Q: The target is a DUF2442 domain-containing protein from Bacteroidota, with this sequence: MFPKITTAIPKPDYKLEIEFDNKIWKEFSVLPYLNYPVFQPLKDTSFFNKIIVKYDTVVWGKEEIIDFDPFTLWTESTEISKKSATT

The starting binder is a nanobody: EVQLVESGGRLVRTGGSLRLSCAASGLTYGSYMMSWFRQAPGKEREVVADILRSSGYTWHADFVKGRFTISRDNAKNTVYLQMNSLKPEDTAVYYCARLRHPGGEPGLHWGQGTQVTVSS

The two are predicted to dock like this:
């Protein structure tokens, strides 16, 4: 079992800052995924910024839900130091 | 290690239908985007369709829209390509691929391919 996502903040250059329920923050890069057609809508910064935490992952789009595997978000992100955004 | 095994490729006539399967064995948690590609003789591999395994969101190339449909059965760790209204130009080796990201830049892991031949 791995920690669940509680917060996701979109950042410049197609980065996400992700808080997990163990209070660890990690940074995940979406940029390499934009080479694959199914992810290409995320290239639009307005769309990219409308990220939602749902289904234990990050999702985009009302009718066309683009998402990431939660395990990939935990294992392939890099831990960062960050002040809590929720307190 | 994940192994991808395509099946279902065969000779069919123009206008026919065929369903390809790609079974992923050894898949643990986290395998995510799966795709079908094809390669005709003398041509580069080209993407046919993508699927996000968790959400079911799909993308199809324009040259197959309305004719081919990618789908999944997550309980079987299998993706499918339903091919309808087949044309001779669809003749190719069809490859299943999955996106992998073990500690690095994402890349594709390929199956061995299955031959589809569409006769006049």
């Amino acid at each position: 079992m791995f920690p669940k996502i509680t917060t996701a903040i979109p950042k410049p250059d197609y980065k996400l800052e992700i808080e997990f329920d163990n209070k660890i923050w990690k940074e995940f890069s979406v940029l390499p995924y934009l080479n694959y057609p199914v992810f290409q809508p995320l290239k639009d910064t307005s769309f990219f910024n409308k990220i939602i935490v749902k289904y234990d992952t990050v999702v985009w789009g009302k009718e066309e839900i683009i998402d990431f595997d939660p395990f990939t978000l935990w294992t392939e992100s890099t831990e960062i130091s960050k002040k809590s955004a929720t307190t | 290690e994940v192994q991808l095994v395509e099946s279902g490729g065969r000779l069919v006539r123009t206008g026919g239908s065929l369903r390809l399967s790609c079974a992923a064995s050894g898949l643990t948690y986290g395998s995510y985007m799966m795709s079908w590609f094809r390669q005709a003789p003398g041509k580069e591999r080209e993407v046919v369709a993508d699927i996000l395994r968790s959400s079911g969101y799909t993308w199809h190339a324009d040259f197959v829209k309305g004719r081919f449909t990618i789908s999944r059965d997550n309980a079987k760790n299998t993706v499918y390509l339903q091919m309808n209204s087949l044309k001779p130009e669809d003749t190719a080796v069809y490859y299943c691929a999955r996106l992998r990201h073990p500690g690095g830049e994402p890349g594709l892991h390929w199956g061995q391919g299955t031959q589809v031949t569409v006769s006049s």

Where do the two meet?

A: All structures and binding effects here are computed, so none is an experimental result. The site includes the target's nonpolar Y33, Y36, V38, F39, I65 and I66, along with its acidic D67, D69 and E76. The nanobody's CDR1 loop reaches from Y36 to D69, CDR2 covers V38 and the strand from I65 to D67, and CDR3 lies by Y33, Y36 and E76. Numbering is sequential along each chain, with no antibody scheme.

Q: The first mutant combines L52→I and S55→H in CDR2 with H101→R in CDR3. How does it fare?

A: It is predicted to bind far worse than the starting design, which remains the current lead. Originally, L52 rests against the target's V38, F39 and I66, S55 hydrogen-bonds to the backbone of target I65, and H101 meets target Y33 and hydrogen-bonds to E76. The mutant cannot be placed reliably. Altered branching or added bulk may spoil the fit, but no single mutation can be blamed.

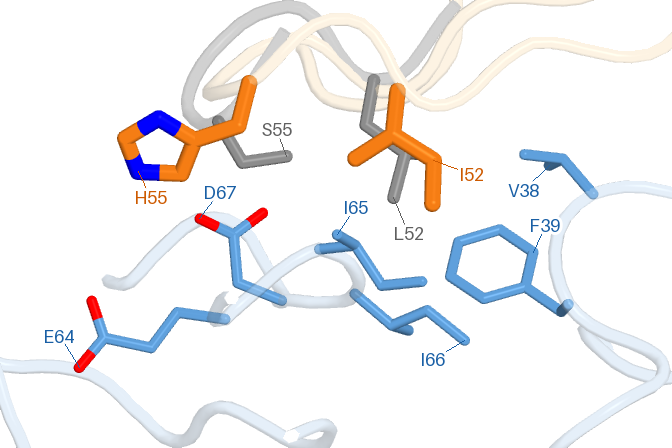
L52→I and S55→H near target V38, F39, I65 and I66, with old side chains gray, new ones orange and target residues blue. The close-ups each come from a single predicted structure, whose polar contacts are dashed; the text goes by what most predictions agree on, which may be fewer bonds.

Q: What about Y29→L, in CDR1?

A: That brings a large predicted loss. The tyrosine only grazes the target's F2 and D69, yet the leucine mutant has no dependable bound arrangement. Such light contacts do not explain so large an effect.

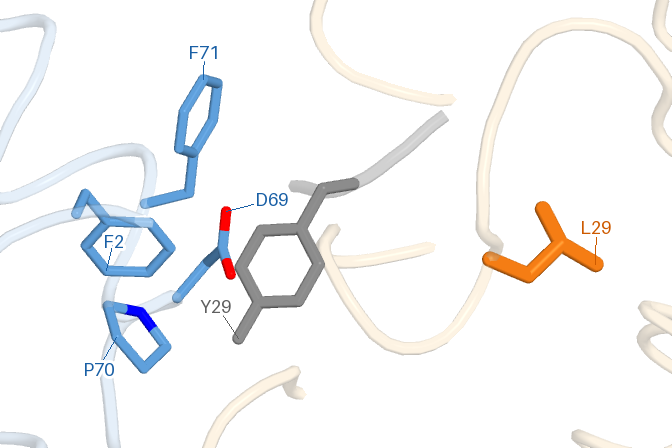
Y29→L, overlaid on the earlier design's pose, beside target F2, D69 and F71.

Q: And M33→T, in the same loop?

A: The modelled interface deteriorates sharply. Methionine's long, flexible side chain lies against the target's Y36, V38 and F39. Threonine is shorter, branched and polar, so it probably covers this hydrophobic cluster poorly, though the mutant's placement is too uncertain to show new contacts.

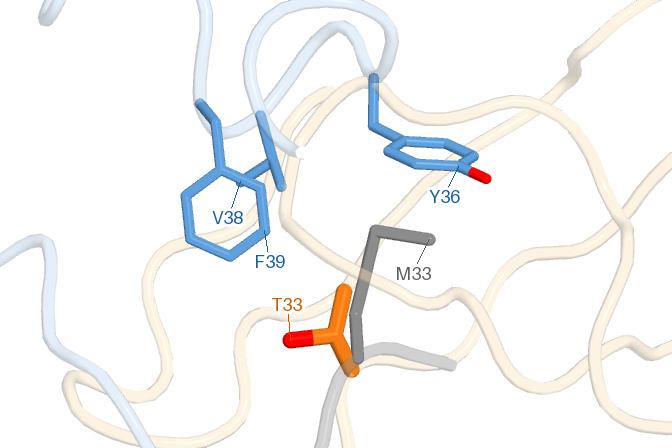
M33→T, superimposed on the earlier design's pose, with target Y36, V38 and F39.

Q: What does G30→H do in CDR1?

A: Predicted binding is about the same, and the mutation is not kept. Histidine brushes the target's D69 just as glycine does, while the binder's P106 loses contact with target Y33. There seems to be room for a ring here, but little for it to grip.

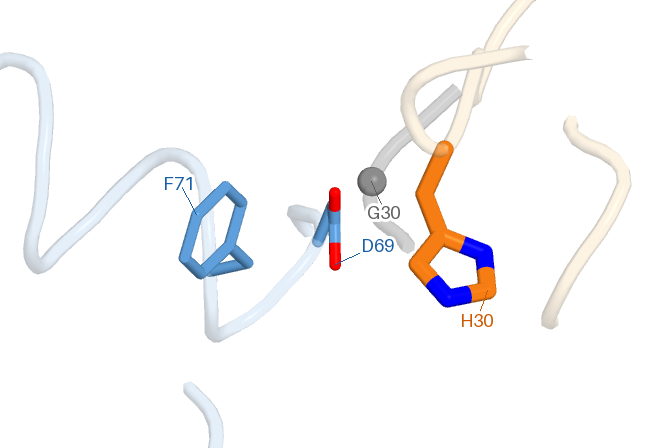
G30→H beside target D69 and F71.

Q: How does Y29→E compare with the current lead?

A: It comes out roughly level in predicted binding, so tyrosine stays. Glutamate keeps the faint contacts with the target's F2 and D69 and also skims F71. An aromatic ring is apparently dispensable here, so its removal alone cannot account for the leucine result.

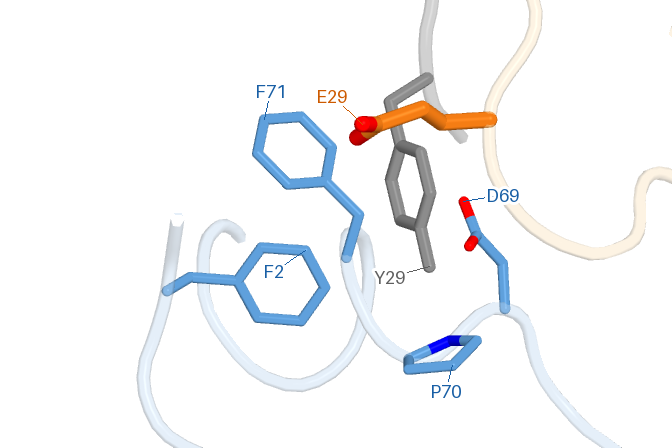
Y29→E with target F2, D69 and F71.

Q: Suppose S55→N in CDR2 comes with L99→K and G107→S in CDR3?

A: Together they are predicted to weaken binding greatly. In the current lead, S55 bonds to the target's I65 backbone, L99 sits against target Y33 and Y36, and G107 just reaches Y36. No trustworthy arrangement emerges for the mutant. Burying lysine's charge where leucine sits could be costly, but the three mutations are not separated.

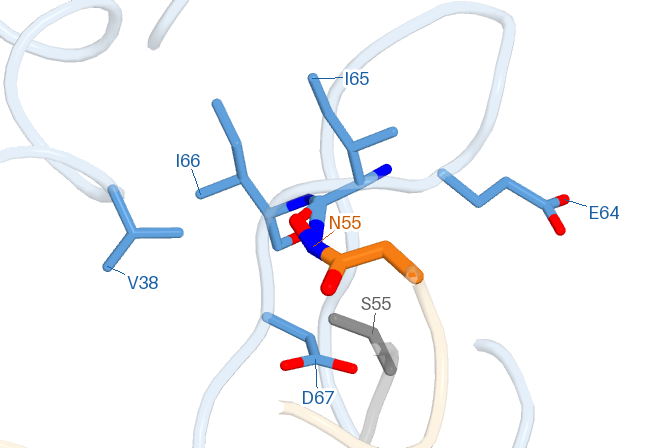
S55→N near target E64, I65, I66 and D67.

Q: What happens with L52→M alone, in CDR2?

A: It is predicted to bind worse. Methionine retains leucine's contacts with the target's V38 and F39 but loses I66, and the binder's Y57 loses I66 too. Both side chains are hydrophobic, which suggests that leucine's particular shape matters.

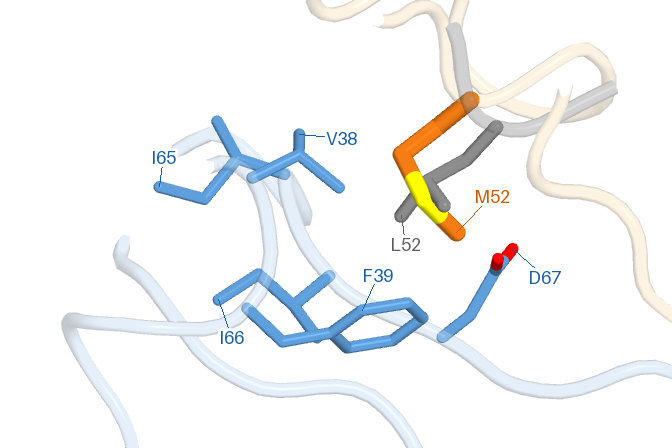
L52→M among target V38, F39 and I66.

Q: And Y57→V, further along CDR2?

A: The predicted loss is large. Tyrosine's broad ring spans the target's V38, I65 and I66, whereas the valine mutant cannot be positioned with confidence. Valine is probably too short to bridge these nonpolar side chains.

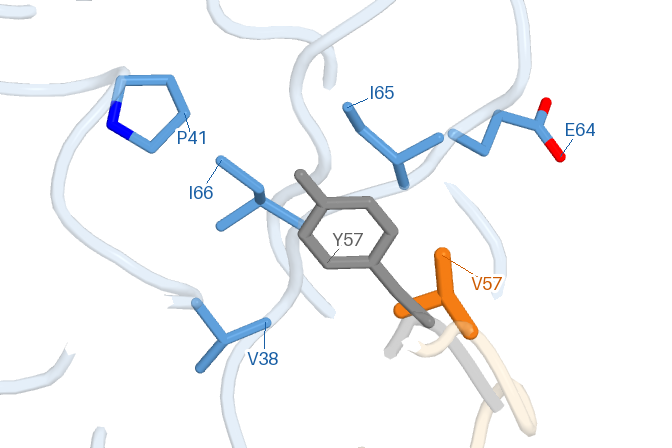
Y57→V with target V38, I65 and I66.

Q: In CDR3, what is the effect of G103→H?

A: Modelled binding is essentially unchanged, and the starting design is still the current lead. Either residue makes only glancing contact with the target's E76. The binder's P106 picks up target Y36, without an evident benefit.

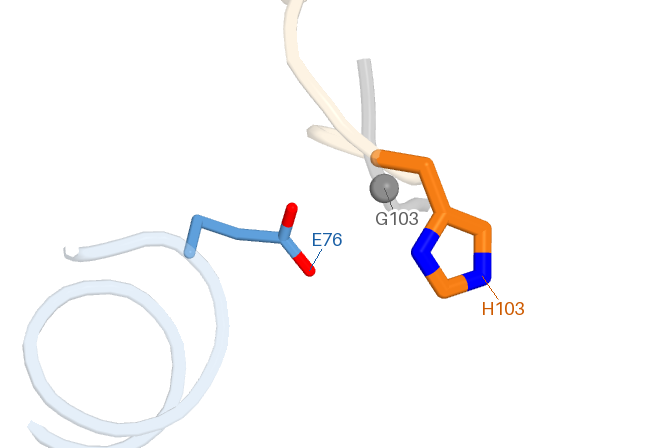
G103→H beside target E76.

Q: What about M33→W in CDR1, with G103→I and P106→I in CDR3?

A: This mutant is predicted to bind much worse. Beforehand, M33 nestles against the target's Y36, V38 and F39, G103 lies at the edge of target E76, and P106 rests on target P32 and Y33. Afterwards, no reliable placement remains. Tryptophan may be too bulky, or replacing glycine and proline may reshape CDR3; their effects cannot be told apart.

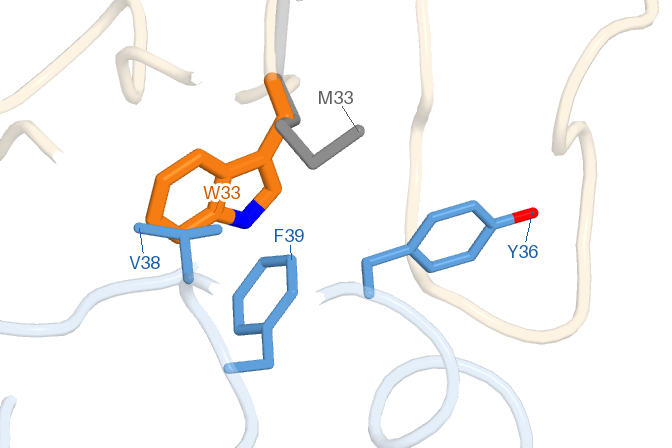
M33→W, laid onto the earlier design's pose, with target Y36, V38 and F39.

Q: How does Y32→S in CDR1 turn out?

A: There is no appreciable predicted change, so it is not carried forward. Tyrosine contacts the target's F39, D67, F68 and D69, hydrogen-bonding to the D67 side chain and the backbones of D67 and F68. Serine touches F68 and bonds to the D69 backbone, while the binder's R53 gains a salt bridge with D69. These new polar contacts may offset the missing ring.

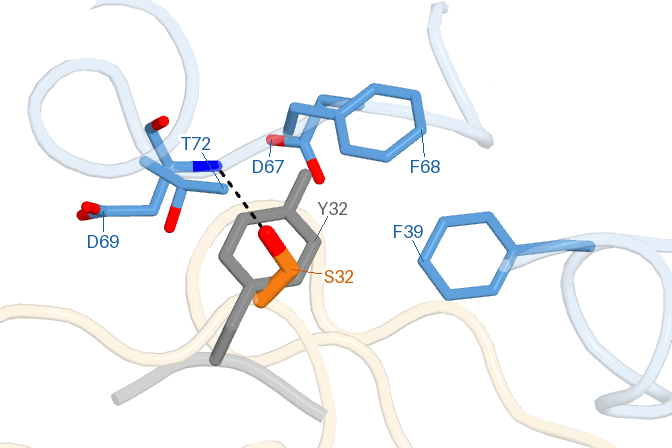
Y32→S near target F39, D67, F68 and D69.

Q: And P102→E, in CDR3?

A: It is predicted to strengthen binding, and this mutant becomes the current lead. Neither proline nor glutamate holds a lasting contact with the target. Nearby, however, the binder's H101 gains contact with target F28, and its P106 with target Y36. Proline restricts the backbone, so replacing it may let the loop settle more favorably.

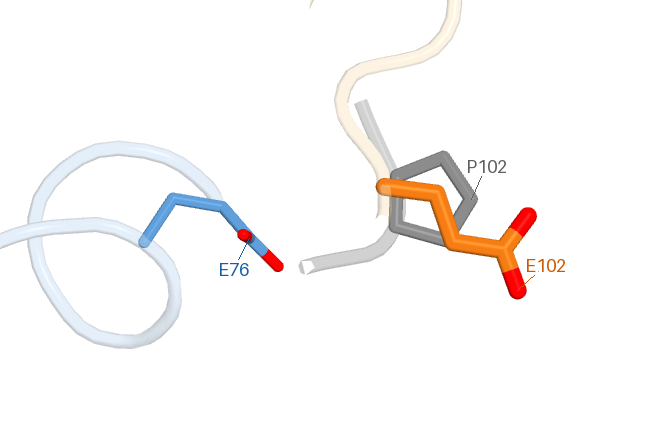
P102→E with target E76.

Q: With E102 in place, what does L99→S do in that loop?

A: It is predicted to diminish binding severely. Leucine lies against the rings of the target's Y33 and Y36, while serine scarcely reaches Y36. The binder's H101 also loses its contact with target F28 and a hydrogen bond to Y33, and its Y32 loses packing against target D67. Leucine's nonpolar bulk probably both covers the rings and steadies other contacts.

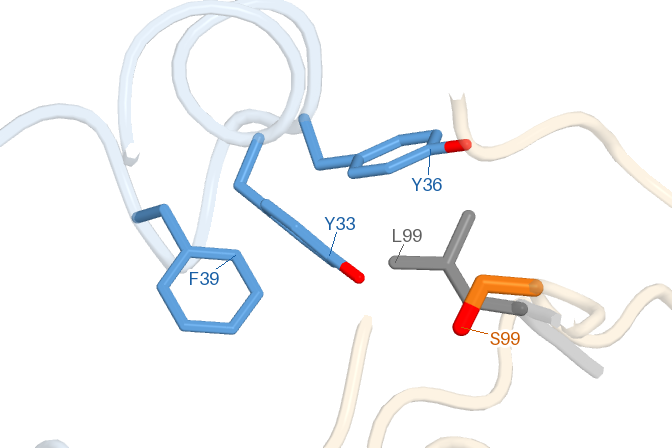
L99→S beside target Y33, Y36 and F39.

Q: Back in CDR2, what comes of L52→Y?

A: The modelled interface deteriorates greatly. Leucine fits against the target's V38, F39 and I66, but the tyrosine mutant's position is unresolved. A large, rigid ring may crowd this spot. Taken with the methionine result, that points to a narrow shape preference.

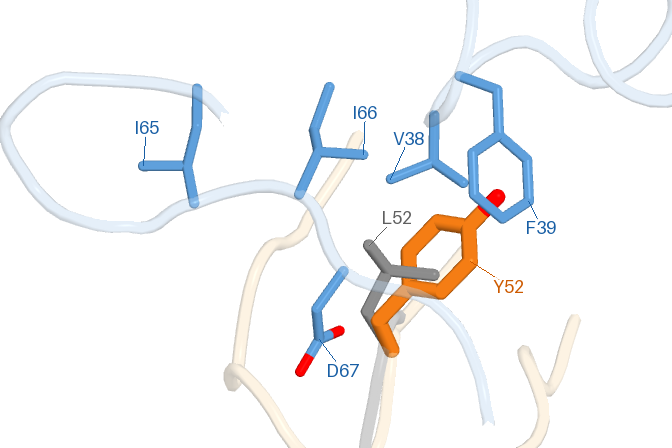
L52→Y, overlaid on the earlier design's pose, with target V38, F39 and I66.

Q: What about M33→V in CDR1?

A: It gives a large predicted loss. Valine keeps methionine's contacts with the target's V38 and F39 but misses Y36. Since valine and the similarly shaped threonine both fare poorly, reach seems to matter here, and being nonpolar is not enough.

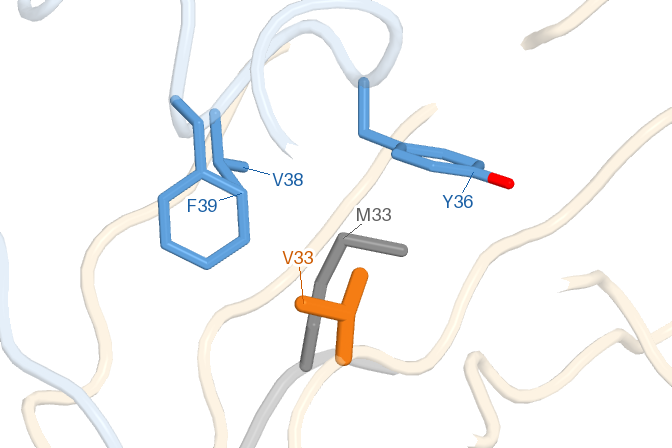
M33→V among target Y36, V38 and F39.

Q: How does G107→Y in CDR3 fare?

A: It is predicted to boost binding and joins E102 in the current lead. Tyrosine, like glycine, only brushes the target's Y36. Elsewhere, the backbone of the binder's G103 gains a hydrogen bond to target E76, while its P106 gives up target Y36. The benefit may come from a shift in the loop, since the new ring adds little direct contact.

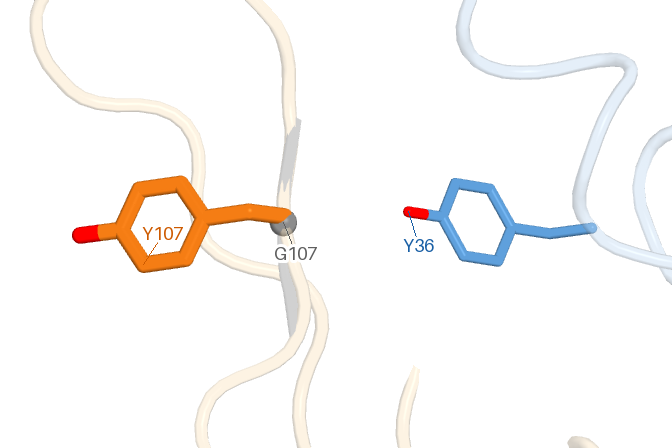
G107→Y beside target Y36.

Q: What happens when S31→P and Y32→N in CDR1 accompany S54→R in CDR2?

A: The modelled interface improves, and all three are kept. Where S54 hydrogen-bonds to the target's D67, the longer, positively charged arginine forms a salt bridge with it, lies against D67 and P70, and bonds to the backbone of target Y55. At binder position 32, tyrosine's packing along target D67 to P70 gives way to asparagine's hydrogen bonds with the side chain and backbone of D67. Position 31 has no persistent contact either way, and the binder's G30 loses a backbone hydrogen bond to target D69. Better pairing around the acidic D67 is a plausible reason, but no one mutation can take the credit.

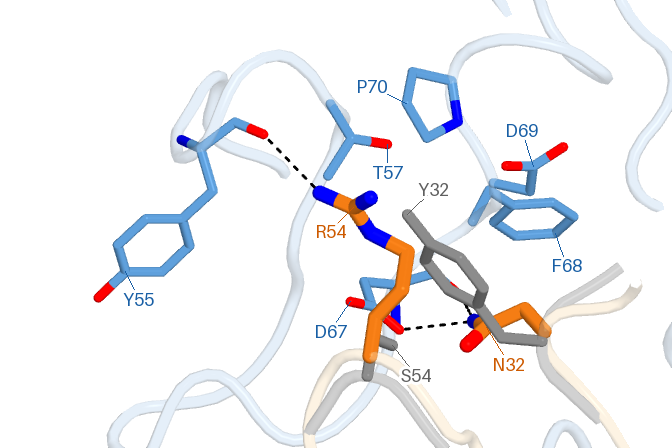
Y32→N and S54→R near target Y55, D67, D69 and P70.

Q: Which design is best overall?

A: That last mutant, carrying S31→P, Y32→N, S54→R, P102→E and G107→Y. It is predicted to bind far better than the starting design, and its interface is modelled with confidence. Its sequence is: EVQLVESGGRLVRTGGSLRLSCAASGLTYGPNMMSWFRQAPGKEREVVADILRRSGYTWHADFVKGRFTISRDNAKNTVYLQMNSLKPEDTAVYYCARLRHEGGEPYLHWGQGTQVTVSS

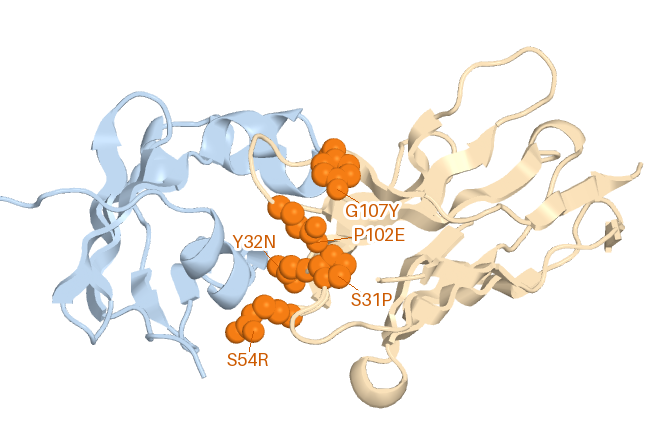
The final complex, with the target pale blue, the binder pale orange and side chains that differ from the start as orange spheres.

Q: So what does this target want from a binder?

A: The predictions favor closely fitted hydrophobic side chains over its nonpolar patch. That means a long methionine at binder position 33 for target Y36, V38 and F39, leucine at 52 for V38, F39 and I66, a broad tyrosine at 57 for V38, I65 and I66, and leucine at 99 for Y33 and Y36. The binder's D50, W59 and L108 also contact this patch, though no mutant tests them.

Around it, the predictions favor polar partners: the binder's N32 and R54 at target D67, supported only as a set with P31, and hydrogen bonds from its S55, H101 and G103 to target I65, Y33 and E76, respectively. In CDR3 they favor E102 and Y107, which seem to act through their neighbors.

They argue against shortening binder positions 33, 57 or 99, replacing L52 with methionine or tyrosine, and placing leucine at 29. Histidine at the peripheral positions 30 or 103 brings no predicted gain.